Side-chain edits in a minibinder against a GNAT family N-acetyltransferase

Target, a GNAT family N-acetyltransferase (possibly one domain of it) from the Bacteroidota/Chlorobiota group: MTVRKSTLEDIAQLAVLFDRYRVFYNKESDVENAAIFLSERIESRDSEIFVAEAEDGVLAGFVQLYPLFSSTRMKRLWLLNDLYVDPRYRGKHVSVMLIDRAKQLVKETNAVGLILETTKSNVVGNTLYPRTGFTLDEEHNYYSWGE

Starting minibinder, 70 residues: GRSRRSGAKVRLRVRILLAVHAVQNGVSVDDTLADIDALEADDVMDEDSVRAVYRRYGLPSEKRMRLIFN

Co-folded model of the target and the binder:
Amino acid sequence: MTVRKSTLEDIAQLAVLFDRYRVFYNKESDVENAAIFLSERIESRDSEIFVAEAEDGVLAGFVQLYPLFSSTRMKRLWLLNDLYVDPRYRGKHVSVMLIDRAKQLVKETNAVGLILETTKSNVVGNTLYPRTGFTLDEEHNYYSWGE
Amino acid sequence: GRSRRSGAKVRLRVRILLAVHAVQNGVSVDDTLADIDALEADDVMDEDSVRAVYRRYGLPSEKRMRLIFN
Repeated sequence: MTVRKSTLEDIAQLAVLFDRYRVFYNKESDVENAAIFLSERIESRDSEIFVAEAEDGVLAGFVQLYPLFSSTRMKRLWLLNDLYVDPRYRGKHVSVMLIDRAKQLVKETNAVGLILETTKSNVVGNTLYPRTGFTLDEEHNYYSWGE
Repeated sequence: GRSRRSGAKVRLRVRILLAVHAVQNGVSVDDTLADIDALEADDVMDEDSVRAVYRRYGLPSEKRMRLIFN
């Protein structure tokens, strides 16, 4: 199992994984728009995407990070926005490998750190993130406008 | 009304949408892309030609054509 930066050559498999990820979050399947969306992120370099590739070339999972800044620290910050592992590859530490690669990106870019959000009901994520060194932020309110 | 010169974007989108179809159906990606290579070599990457290739794999759709050309 190898974790590496994604390229446009990965889009065919990556779009299928991303579509499954979206369906897991109750979105309708739309693999064509998933492929377009991901190709634009890679072409425009709007995100960093890493994939876990098995020995046979099958993609087992991915992580997508969006760049931010910490204004008060005047440094890069990374948002771990998407993390997904194909069910056939679960229980094999693939998510930990992908998280480790995201932490390496923080070091490579001299960033402040790595942040994420997940729903309170996400038992898997809320177990995984503390175990891999994330600390729950209980000091901030999260507000949104739109819709 | 769009008349854009997005030849590189058109070529990329034709390839990735066909490759996604190949992956979903367990067909060789390289085999499906060979037909697109032929169109590109002949410089005939217009909507009718792309529809003809997509038809061989069972599904031209207005959605795919809009995503490629609009």

The site was a mostly helical surface of the target, where the nonpolar L8, I11, A12, V16, V31, A35 and I36 lay among the polar Q13, N33 and S39 and the acidic D30, E32, E40 and E43. The starting binder met it with L12, R13, I16, L17, V20, V23 and Q24 from helix 1, and with K63, R64 and L67 from helix 5. All structures and changes in binding described here were predicted, and none was measured. Each mutant was made from the best design so far, called the baseline, and compared with it. Edits were carried forward only when a mutant ranked better.

V23L/S49E ranked about the same as the starting design. In binder helix 1, leucine at 23 lay against target A12 and Q13 as valine had, so the extra carbon found no new partner. Position 49, in helix 4, had no lasting contact with the target as either residue. Elsewhere, binder L17 reached target I36, and binder K63 lost its salt bridge to target E32.

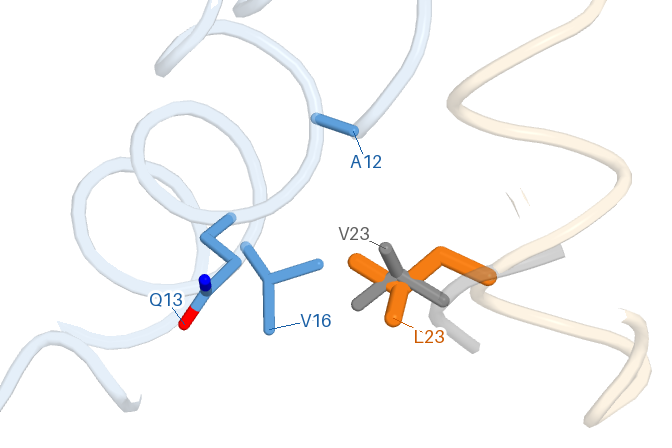
V23L, with the old side chain in gray, the new one in orange, and target A12, Q13 and V16 in blue. Each close-up shows one of several predicted models, with close polar atoms joined by dashes; the text goes by what most predictions agree on, which may be fewer bonds.

I16W/R64H ranked far worse. Binder I16 had nestled among target I11, A35 and I36, while R64 had formed a salt bridge with target E32. The mutant could not be placed reliably on the target. Tryptophan may have been too bulky for that nonpolar patch, and a mostly neutral histidine would replace arginine's charge poorly, but the two effects were not separated.

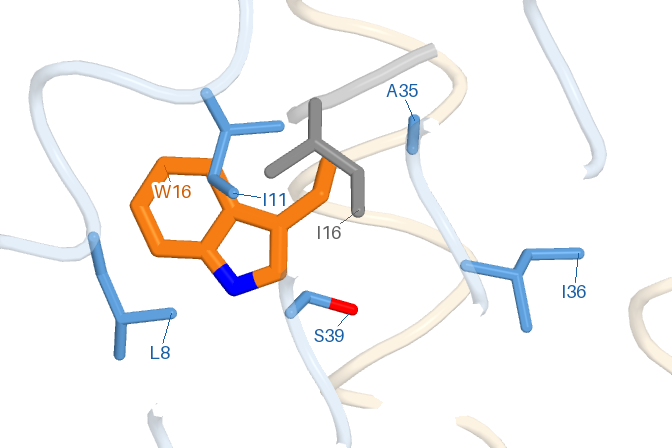
I16W beside target L8, I11, A35, I36 and S39.

With V23I/Q24Y, the design ranked worse. In helix 1, V23 had touched target A12 and Q13, and Q24 had rested on target V31. No dependable pose emerged for the new side chains. A rigid tyrosine ring might have been hard to fit beside V31, though the isoleucine could also have contributed.

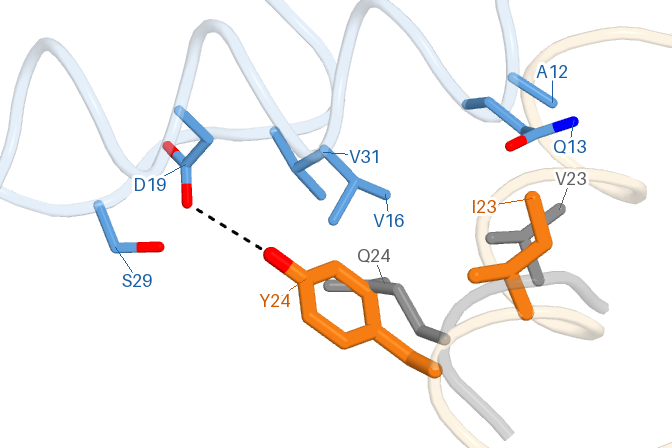
V23I/Q24Y with nearby target residues, including A12, Q13, V16 and V31.

The single edit Y57H ranked worse. Y57, in binder helix 4, had made no consistent contact with the target, yet the mutant's placement became uncertain. The contacts did not explain this. One possibility is that the tyrosine supported the binder's own fold.

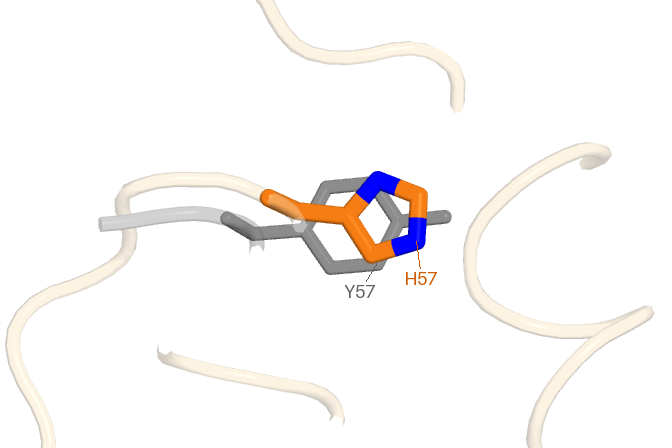
Y57H laid onto the earlier design's pose, with no target residue near enough to draw.

L12E/K63G ranked far worse than the baseline. Binder L12 had leaned on target E43, and K63 had paired with target D30 and E32. The mutant gave no trustworthy pose, but both edits plausibly clashed with the character of this acidic surface: one put a negative charge near E43, and the other removed a positive one. Glycine may also have loosened helix 5.

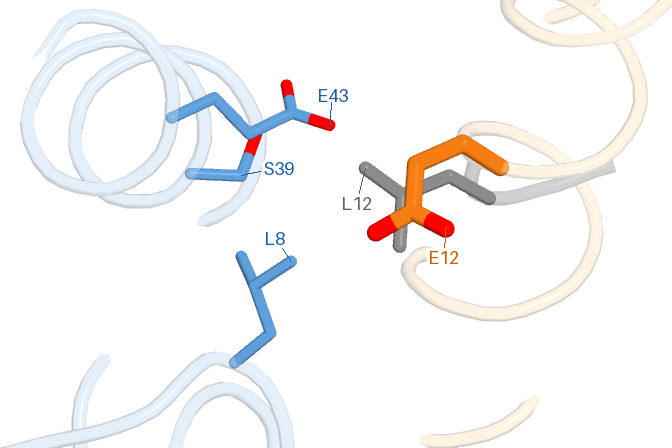
L12E beside target L8, S39 and E43.

The mutant A19H/V20A/Q24R/L67F ranked far worse. In helix 1, A19 had grazed target A12, V20 had covered target A12 and V31, and Q24 had also met V31. In helix 5, L67 had lain along target E32 and N33. Shrinking V20 while enlarging the others probably spoiled the match between the surfaces, although the new arrangement was too uncertain to read and no single edit could be blamed.

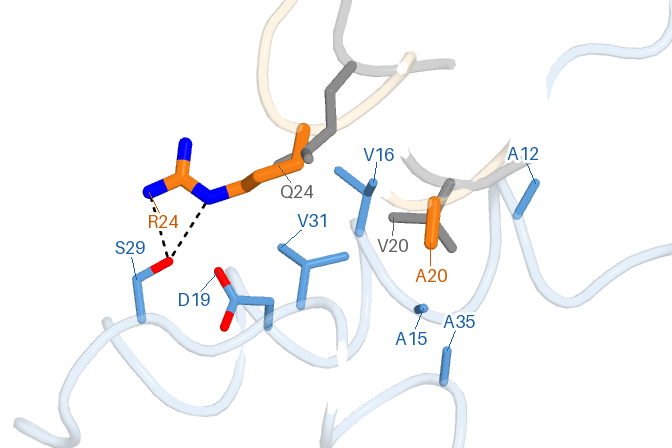
V20A/Q24R with nearby target residues, including A12, V16, V31 and A35.

On its own, L17I ranked far worse. The leucine, in binder helix 1, had pressed against target E32, and with isoleucine the complex was no longer modelled with confidence. The two residues have the same size and similar hydrophobicity, which pointed to shape. Isoleucine branches next to the backbone, and that may have suited neither the helix nor the space beside E32.

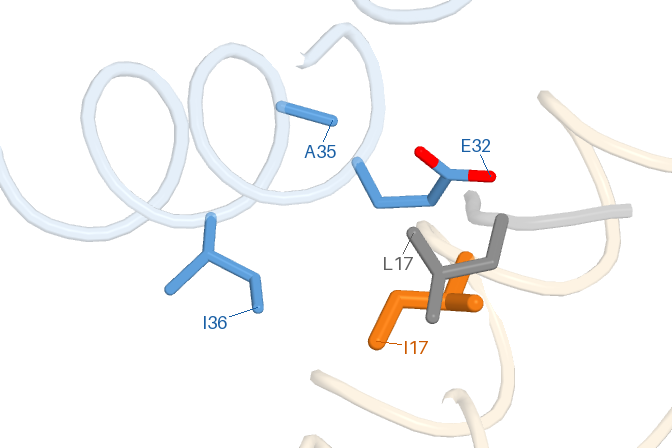
L17I beside target E32, A35 and I36.

Binder E40S left the ranking essentially unchanged. This loop residue, distinct from the target's own E40, did not engage the target as either glutamate or serine. Binder L17 picked up target I36 while K63 gave up its salt bridge to target E32, and the starting design remained the baseline.

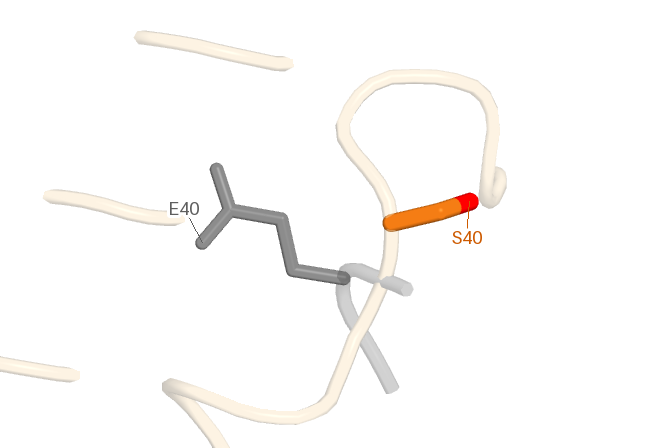
Binder E40S, with the old binder laid onto the new pose and no target residue close enough to show.

V23L/Q24I/Y54F/E62D ranked better and became the baseline. Binder L23 kept the contacts with target A12 and Q13, while I24 touched target V16 as well as the V31 that glutamine had met. Positions 54, in helix 4, and 62, in helix 5, made no regular target contact before or after. Elsewhere, binder H21 settled against target E32 and hydrogen-bonded to it, L67 reached target I36, and V20 lost target V31. A nonpolar side chain between two target valines was an appealing explanation, especially as V23L had brought no gain alongside S49E, but Q24I was never tested alone.

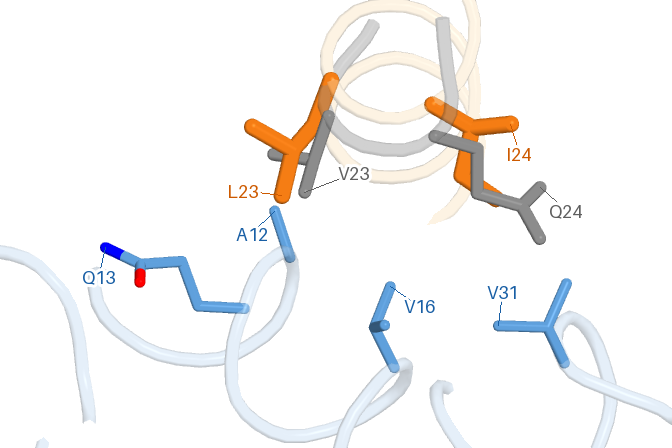
V23L/Q24I beside target A12, Q13, V16 and V31.

Against this new baseline, A8P/L12R/I16A/V44T ranked worse. Binder L12 had been touching target L8, whereas arginine lay against target S39, E40 and E43 and formed salt bridges with both glutamates. Alanine at binder 16 kept target I11 and A35 but no longer reached I36 and S39. Binder positions 8, in helix 1, and 44, in helix 3, stayed out of the interface. Binder V20 gained target A35, and I24 lost target V16. The new salt bridges were not enough, perhaps because alanine left the nonpolar patch underfilled or proline disturbed helix 1.

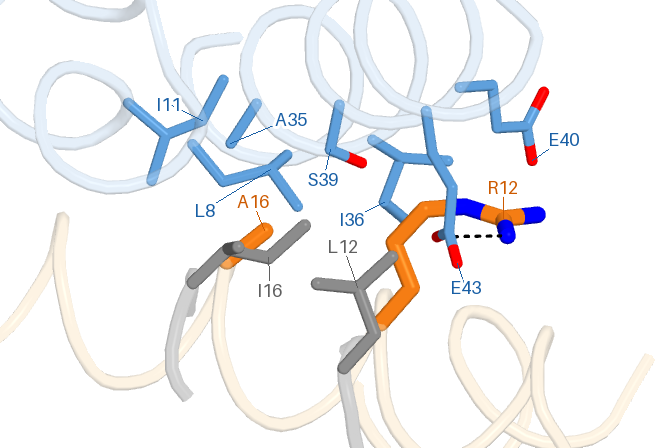
L12R/I16A with target L8, I11, A35, I36, S39, E40 and E43.

L17F ranked far worse. Phenylalanine contacted target E32 and I36 just as leucine had, but its neighbors in helix 1 suffered: L12 left target L8, I16 left target I36, and H21 lost its hydrogen bond to target E32. The larger ring may have held its place by nudging the rest of the helix out of position.

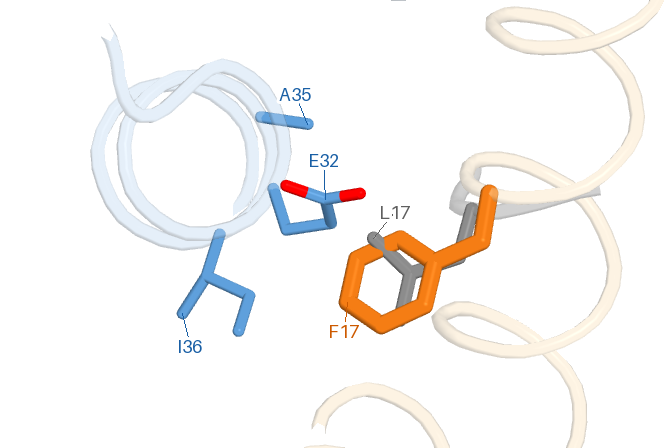
L17F beside target E32, A35 and I36.

The pair E40S/P60D ranked better, and both edits were carried forward. Neither of these binder loop positions held a contact with the target, before or after. Binder V20 regained target V31, while I16 lost target I36, I24 lost target V16, and K63 lost its salt bridge to target E32. These shifts did not account for the improvement. E40S had been neutral earlier, which hinted at P60D, perhaps acting on the loop before helix 5, but that comparison was made on a different baseline.

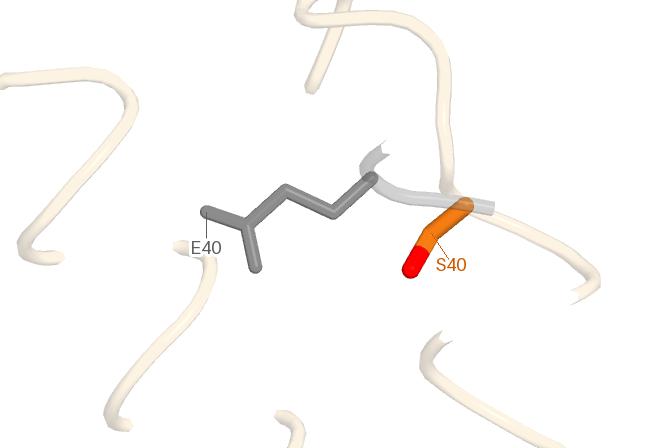
Binder E40S, with no target residue within drawing distance.

With L17V/L23G, the design ranked far worse. Valine at binder 17 only brushed target E32 and I36, where leucine had sat closely, and glycine at 23 gave up target A12 and Q13. Binder V20 traded target A12 for E32, and I16 recovered target I36. Both edits stripped nonpolar surface from the binding face of helix 1, and both residues favor helices less than leucine does, so either could have mattered.

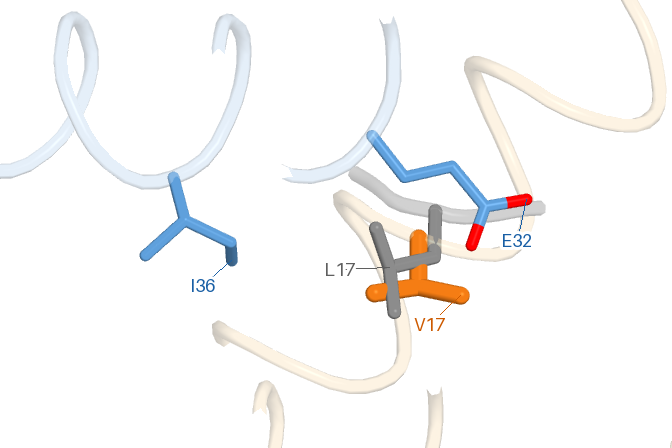
L17V beside target E32 and I36.

L17F, now on the baseline carrying E40S/P60D, ranked worse. The ring again kept leucine's partners, target E32 and I36, but this time the changes appeared in helix 5. Binder K63 lost its salt bridge to target D30, and L67 exchanged target E32 for I36. Together with the isoleucine and valine mutants, this suggested that position 17 needed leucine's particular shape, and that hydrophobicity alone was insufficient.

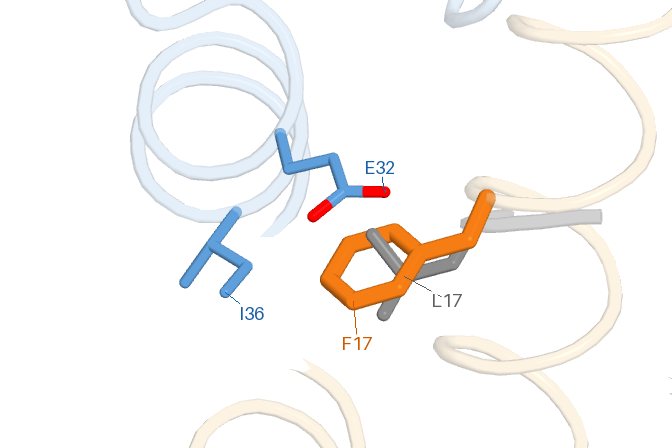
L17F with target E32 and I36.

V14I ranked better and joined the baseline. Although it lay in binder helix 1, position 14 had no persistent target contact as either residue. The only change at the interface was that binder L67 gained target I36. The added methylene group may have improved packing within the binder and so helped to seat helix 5, but the contacts did not establish that link.

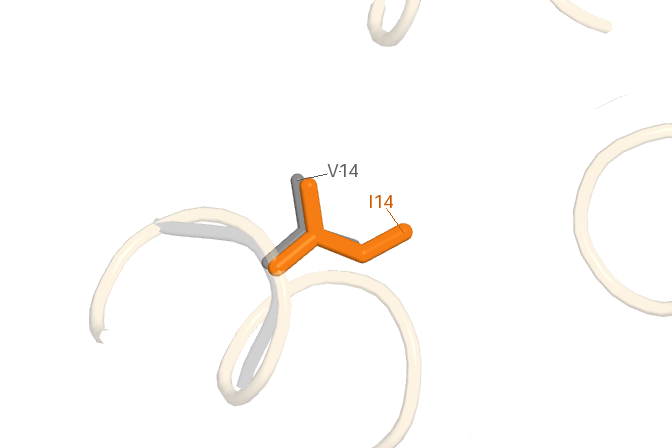
V14I, with no target residue close enough to appear.

A19S ranked roughly level with the baseline and was not kept. Serine, like alanine, only skimmed target A12, and no other contact changed. This spot at the margin of helix 1's binding face seemed to tolerate a small polar group without making use of it.

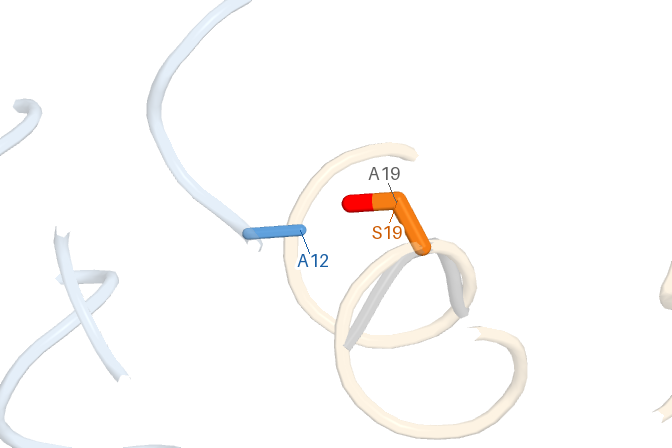
A19S beside target A12.

I24F/K63N ranked far worse. Binder I24 had rested on target V31, and K63 had formed a salt bridge with target D30. The mutant had no reliable placement. Asparagine is shorter than lysine and lacks its charge, so it could not have kept that bridge, and phenylalanine may have crowded V31. Their shares of the loss remained unknown.

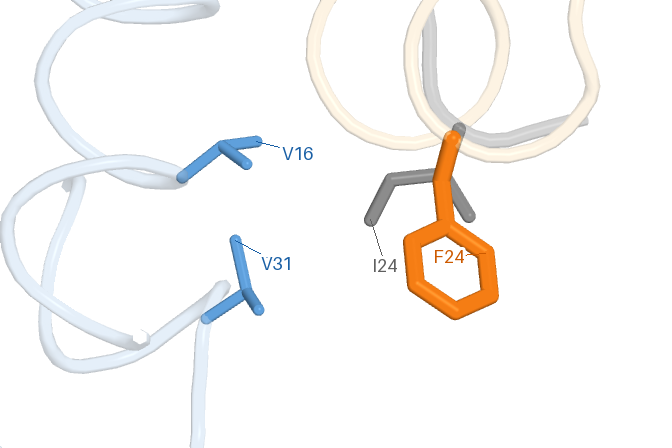
I24F beside target V16 and V31.

The mutant I16R/I24L/R64Q/L67P ranked far worse. In the baseline, binder I16 had met target I11 and A35, I24 had met target V31, R64 had paired with target E32, and L67 had spanned target E32, N33 and I36. The new contacts could not be modelled with confidence. Likely liabilities included a charge facing the nonpolar patch, the loss of a salt bridge, and a proline within helix 5. The milder I24L could not be judged in that company.

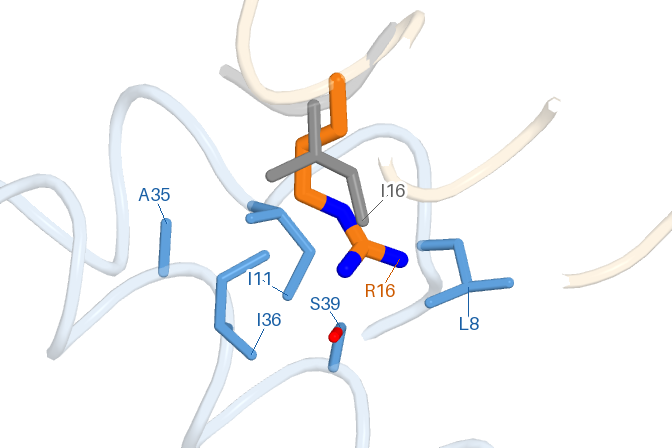
I16R laid onto the earlier design's pose, with target L8, I11, A35, I36 and S39.

The best design overall was the baseline reached with V14I, which carried V14I/V23L/Q24I/E40S/Y54F/P60D/E62D. It ranked far better than the start, and its interface was predicted with confidence.

Final sequence: GRSRRSGAKVRLRIRILLAVHALINGVSVDDTLADIDALSADDVMDEDSVRAVFRRYGLDSDKRMRLIFN

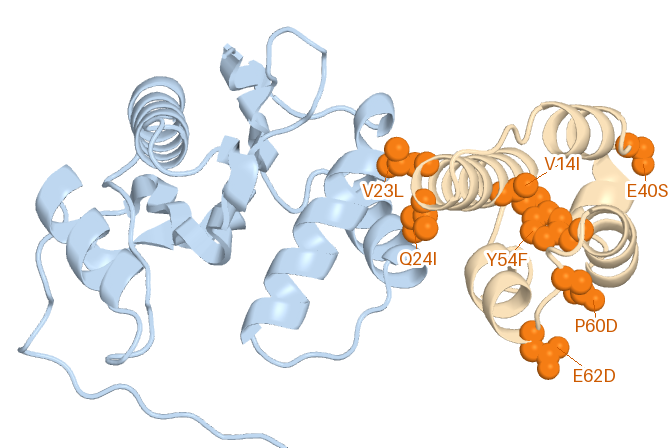
The whole final complex, with the target in pale blue, the binder in pale orange, and side chains that differ from the start as orange spheres.

The predictions favored an aliphatic face on binder helix 1: L12 against target L8 and E43, I16 against I11 and A35, L17 against E32 and I36, V20 against A12 and V31, L23 against A12 and Q13, and I24 against V31. From helix 5, L67 covered target E32, N33 and I36. Positive binder side chains met the surrounding acids, with R13 paired to target E40, K63 to target D30, and R64 to target E32. Positions outside the interface also counted, with isoleucine preferred to valine at binder 14, tyrosine to histidine at 57, and S40 with D60 to the original loop residues.

The clearest predicted preference at the interface was for leucine at binder 17, where isoleucine and phenylalanine each ranked lower as single edits. The other warnings came from combined edits and were less certain. They argued against a very large, very small or charged residue at binder 16, trimming 20 or 23, an aromatic ring or arginine at 24, an acid at 12, removing the positive charge at 63 or 64, and introducing proline or glycine into either contacting helix.